# Reading an antibody interface on a glutaredoxin domain-containing protein

The starting design is an antibody Fv set against a helix and a neighboring strand of a glutaredoxin domain-containing protein.

Target: MPPFLKPNCENKMEFYMVYGITDCPACLRACALLMENEKEYVFVETDFSSTYRKQLKEQFKWNTFPIIVIIKEGGEEVIGGYTDLEYVIKKESIAPT

Starting design: VH: EVQLEQSGAELMKPGASVKISCKATGYSLNDYFTEWIKQRPGHSLEWIGEIYAGDGFVYYNEKVKGKVTFTADASSNTAYMQLSSLTSEDSAVYYCARTTRSDNYWGQGTTLTVSS VL: DIELTQSPATLSVTPGDSVSLSCRASQSVSSKLHWYQQKSHESPRLLIKYATTLESGIPSRFSGSGSGTDFTLSINSVETEDFGVYFCQQTVQPLRTFGGGTKLDIK

Numbering is sequential along each chain. Heavy-chain CDR-H1 and CDR-H2 cover the target's helical face from T83 to I94, while light-chain loops reach target E77 on the strand, as well as D84 and Y87.

All structures and effects here are computed from a model of the interface, not measured. Each step is compared with the reference, the best design so far.

## Step 1

What does heavy-chain Y59L do?

Prediction: The effect is strongly negative. In CDR-H2, Y59 rests against target T83, D84 and Y87 and hydrogen-bonds to D84. Leucine has neither ring nor hydroxyl, which may explain why the model finds no reliable binding arrangement.

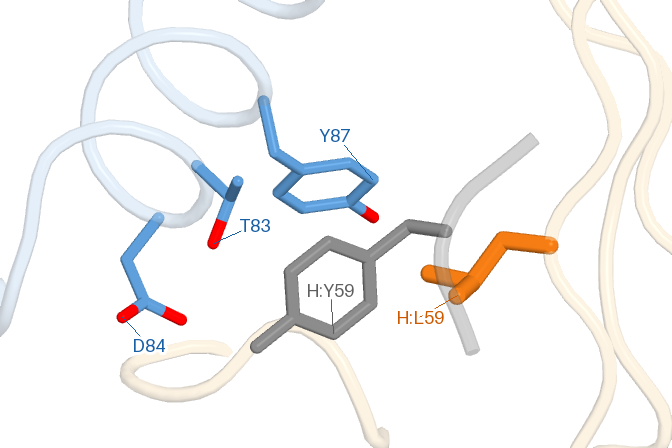
Heavy-chain Y59L beside target T83, D84 and Y87, with the old side chain gray, the new one orange and target residues blue. Here and below, any dashes link polar atoms that lie close in one sampled model; the text goes by what most predictions agree on, which may be fewer bonds.

## Step 2

How does heavy-chain D55H/Y59K fare?

Prediction: It has a large negative effect. Histidine removes the charge behind D55's salt bridge to target K90, and lysine replaces the Y59 ring. The complex becomes uncertain, and the two mutations' contributions cannot be separated.

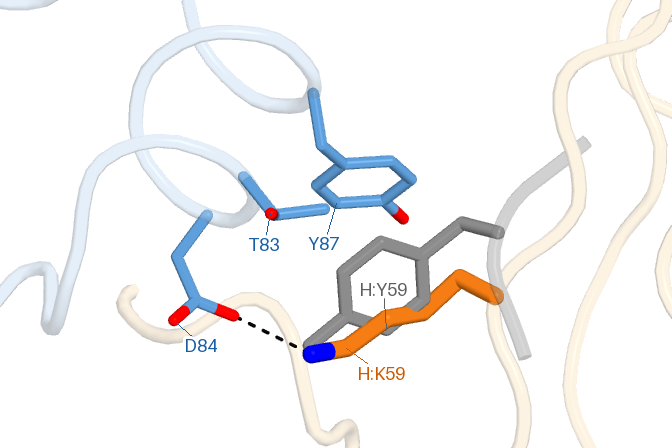
Heavy-chain Y59K near target T83, D84 and Y87.

## Step 3

What follows from light-chain P94W?

Prediction: A strongly negative effect follows. This CDR-L3 proline nestles against target D84 and Y87. Tryptophan may crowd the site or alter the loop's shape, though no dependable pose emerges to show which.

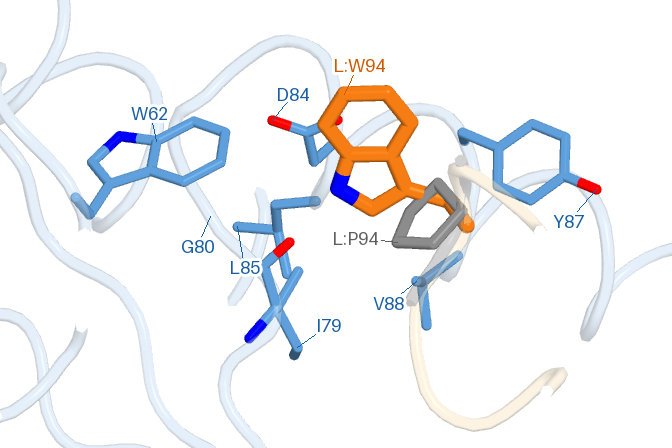
Light-chain P94W laid onto the earlier design's pose, near target I79, D84, Y87 and V88.

## Step 4

What happens with heavy-chain Y52H?

Prediction: The effect is negative. In CDR-H2, Y52 touches target K90 and I94, whereas the smaller histidine keeps only I94, suggesting that ring size matters. Heavy-chain F33 also loses K90 and light-chain R96 loses its hydrogen bond to Y87, although light-chain K32 gains packing against E77.

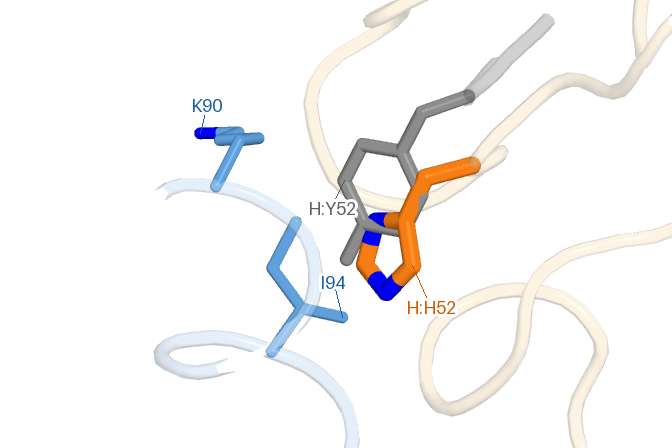
Heavy-chain Y52H beside target K90 and I94.

## Step 5

How does heavy-chain R101K compare?

Prediction: Its effect is positive, and it becomes the reference. This CDR-H3 mutation preserves the charge, and neither side chain steadily touches the target, so contacts do not explain the gain.

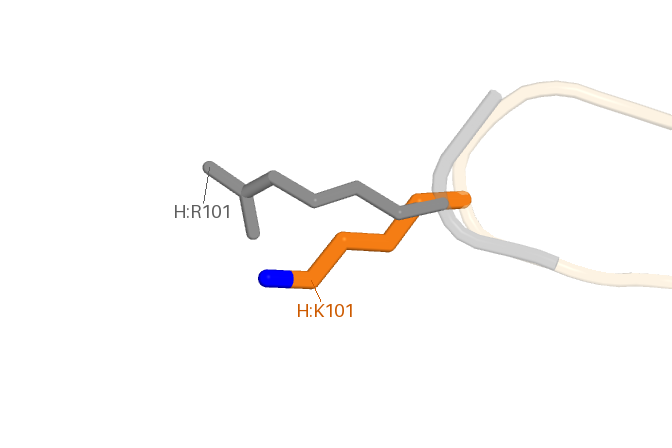
Heavy-chain R101K, with no target residue close enough to draw.

## Step 6

What comes of E50H/K32L, in the heavy chain and light chain respectively?

Prediction: The pair has a strongly negative effect. Heavy-chain E50 packs against and hydrogen-bonds to target Y87 and forms a salt bridge with K91; light-chain K32 pairs with E77. Both charges disappear and no trustworthy pose remains, but this step cannot apportion the loss.

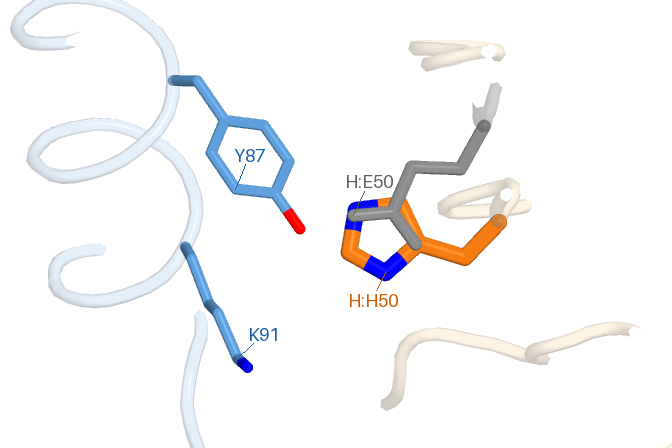
Heavy-chain E50H near target Y87 and K91.

## Step 7

What does heavy-chain F57Y do?

Prediction: The effect is negative and large. The CDR-H2 ring still lies against target E86, Y87 and K90, and its new hydroxyl hydrogen-bonds to the Y87 backbone. These contacts do not account for the drop, though burying a polar group could carry a cost.

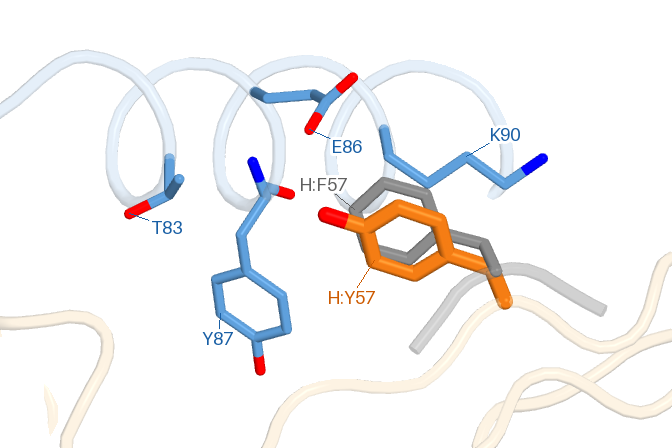
Heavy-chain F57Y among target T83, E86, Y87 and K90.

## Step 8

How does heavy-chain Y59I fare?

Prediction: A negative effect results. Isoleucine touches target T83 and Y87 but loses tyrosine's packing and hydrogen bond with D84, the likely cost. New contacts elsewhere do not compensate: heavy-chain F33 meets Y87, heavy-chain E35 pairs with K91, and light-chain S30 packs against E77.

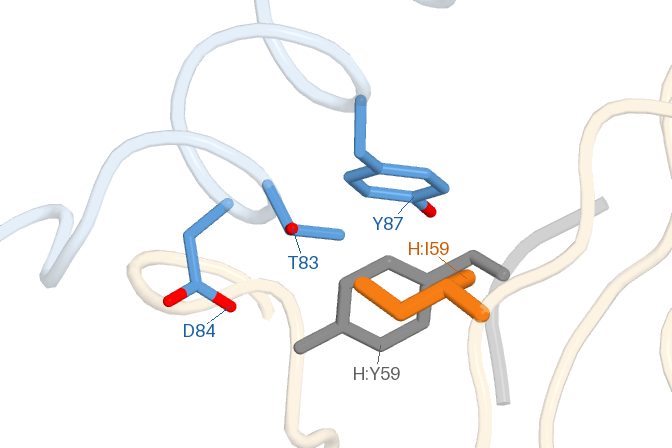
Heavy-chain Y59I beside target T83, D84 and Y87.

## Step 9

What happens with light-chain S30R?

Prediction: The effect is positive, so S30R joins R101K in the reference. In CDR-L1, serine's hydrogen bond to target E77 gives way to arginine's salt bridge and packing. That pairing apparently outweighs both the nearby positive charge of target K72 and the loss of light-chain R96's hydrogen bond to Y87.

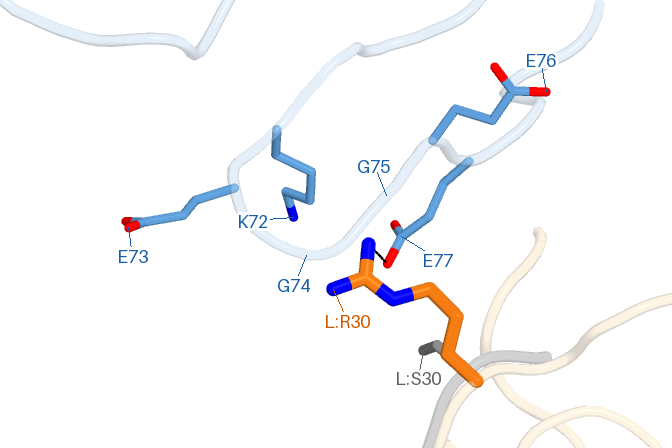
Light-chain S30R beside the target stretch from K72 to E77.

## Step 10

What does heavy-chain Y59L do in the current reference?

Prediction: Again the effect is strongly negative. Tyrosine's hold on target D84 and Y87 is removed, and the model cannot place the antibody confidently. Why leucine fares worse than isoleucine is unclear.

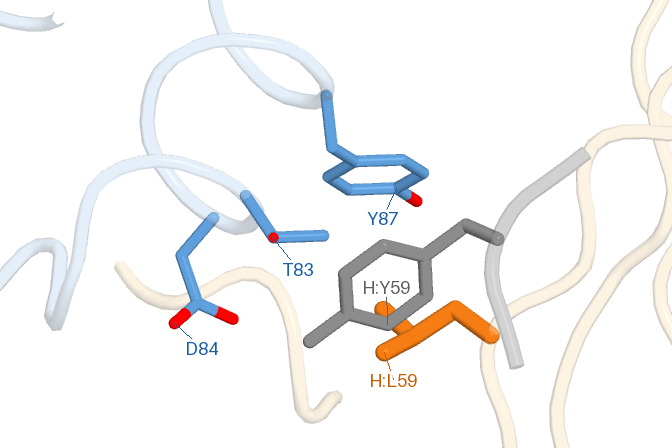
Heavy-chain Y59L near target T83, D84 and Y87.

## Step 11

How does light-chain S31T/Q93R compare?

Prediction: The effect is neutral, and the reference stays. Position 31 in CDR-L1 has no lasting target contact either way. In CDR-L3, Q93 only grazes target V78, while arginine packs against it and hydrogen-bonds to its backbone, without a net gain for the pair.

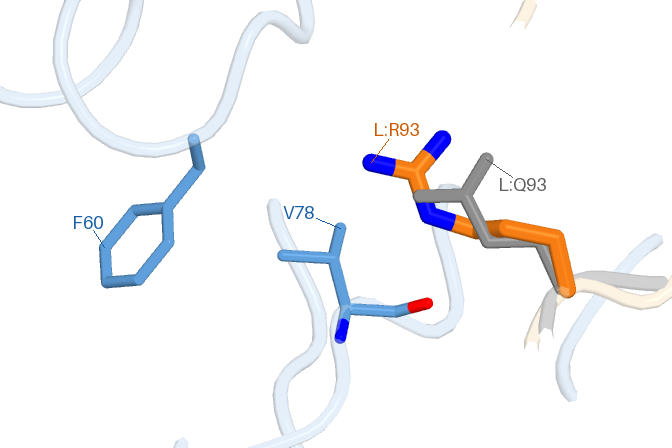
Light-chain Q93R near target F60 and V78.

## Step 12

What follows from heavy-chain S102G?

Prediction: The effect is negligible, so the mutation is not kept. Neither residue at this CDR-H3 position engages the target steadily. Heavy-chain T100 gains a hydrogen bond to target K91, perhaps through added loop flexibility.

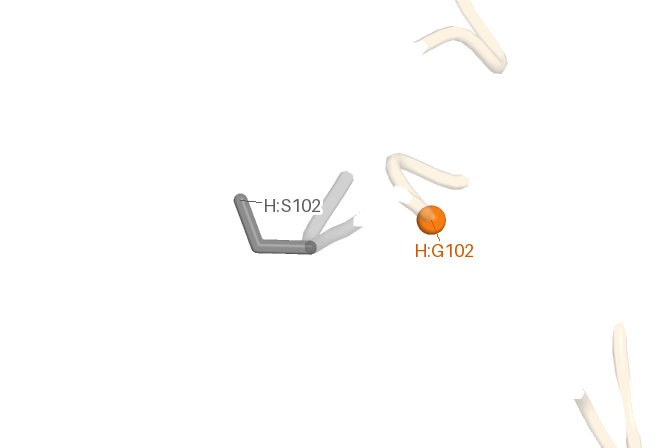
Heavy-chain S102G, with no target residue close enough to draw.

## Step 13

What comes of heavy-chain F33D?

Prediction: It has a large negative effect. In CDR-H1, F33 packs against target K90, K91 and I94. Aspartate could in principle pair with a lysine, but the pose becomes unreliable, suggesting that I94 and the lysines' hydrocarbon stems need a nonpolar partner here.

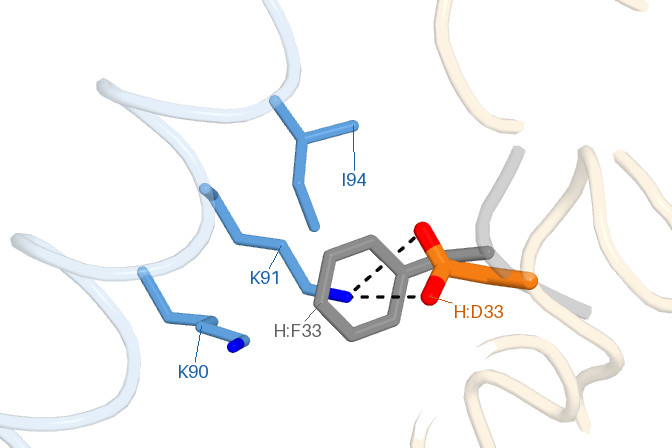
Heavy-chain F33D near target K90, K91 and I94.

## Step 14

How does heavy-chain L29I/V58A fare?

Prediction: The effect is positive, and both mutations enter the reference. Neither position, in CDR-H1 and CDR-H2 respectively, holds a steady target contact before or after. Heavy-chain F33 gains packing against target Y87, possibly through a loop adjustment, but neither mutation can be credited alone.

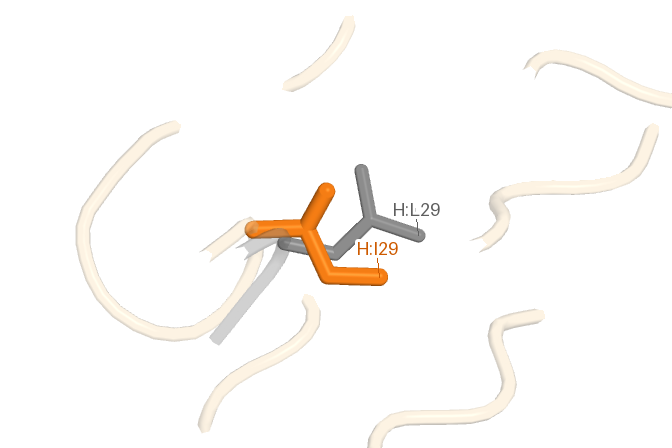
Heavy-chain L29I, with no target residue close enough to draw.

## Step 15

What happens with light-chain P94K?

Prediction: The effect is strongly negative. Proline now touches target I79, D84 and Y87. Despite the nearby acid, lysine yields no convincing complex. Together with the tryptophan result, this suggests a need for a compact, rigid residue.

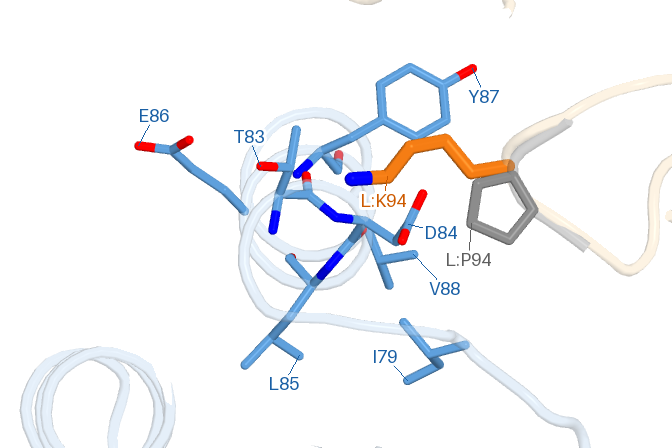
Light-chain P94K laid onto the earlier design's pose, near target I79, D84, Y87 and V88.

## Step 16

What does light-chain K32L do alone?

Prediction: A large negative effect results. Leucine escapes the like charge of target K72 but gives up the E77 salt bridge, which probably matters more, and makes no steady contact. Light-chain R30 loses a hydrogen bond to the G74 backbone and sits near K72, while light-chain P94 loses I79. K32L could therefore explain step 6 by itself, leaving E50H's effect unknown.

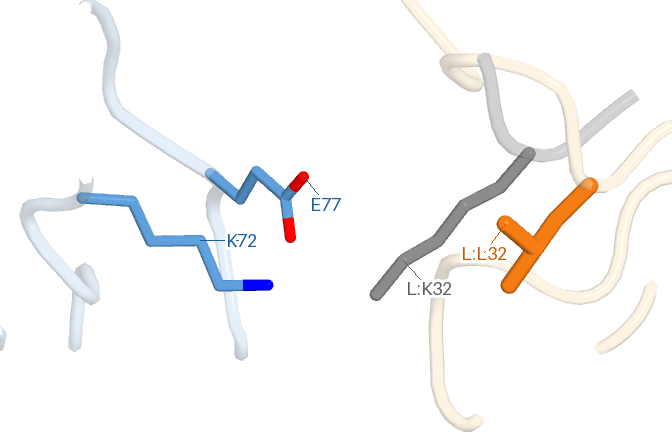
Light-chain K32L near target K72 and E77.

## The final design

The best design carries heavy-chain L29I/V58A/R101K and light-chain S30R. Its predicted interface is confident, and the computed effect relative to the start is strongly positive.

Final design: VH: EVQLEQSGAELMKPGASVKISCKATGYSINDYFTEWIKQRPGHSLEWIGEIYAGDGFAYYNEKVKGKVTFTADASSNTAYMQLSSLTSEDSAVYYCARTTKSDNYWGQGTTLTVSS VL: DIELTQSPATLSVTPGDSVSLSCRASQSVRSKLHWYQQKSHESPRLLIKYATTLESGIPSRFSGSGSGTDFTLSINSVETEDFGVYFCQQTVQPLRTFGGGTKLDIK

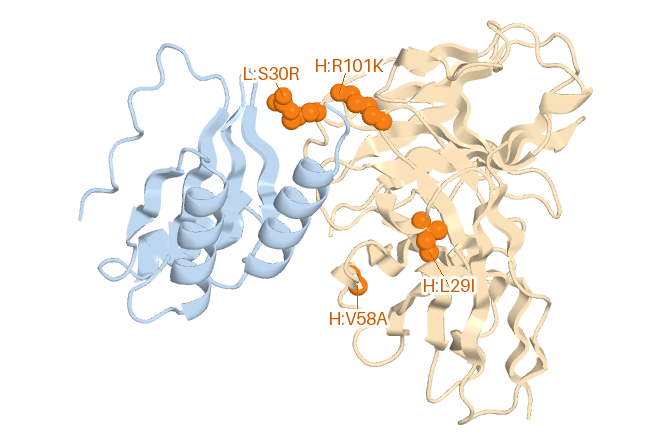
The final complex, with the target pale blue, the antibody pale orange and side chains that differ from the start as orange spheres.

## What this target wants

On the target's helix, the predictions favor aromatic cover: heavy-chain F33 against Y87, K90, K91 and I94, Y52 against K90 and I94, F57 against E86, Y87 and K90, and Y59 hydrogen-bonded to D84. Compact light-chain P94 fits beside I79, D84 and Y87. Heavy-chain E50 and D55 pair with K91 and K90, though neither is tested alone.

On the strand, they favor positive side chains at light-chain 30 and 32, both paired with target E77. In the final model, R30 also hydrogen-bonds to the backbone of target E73 and G74.

They disfavor aspartate at heavy-chain 33, histidine at 52, an added hydroxyl at 57 and aliphatic replacements at 59, along with leucine at light-chain 32 and long or bulky residues at 94. An extra hydrogen bond does not guarantee a predicted gain, while modest changes outside the contact surface can bring one.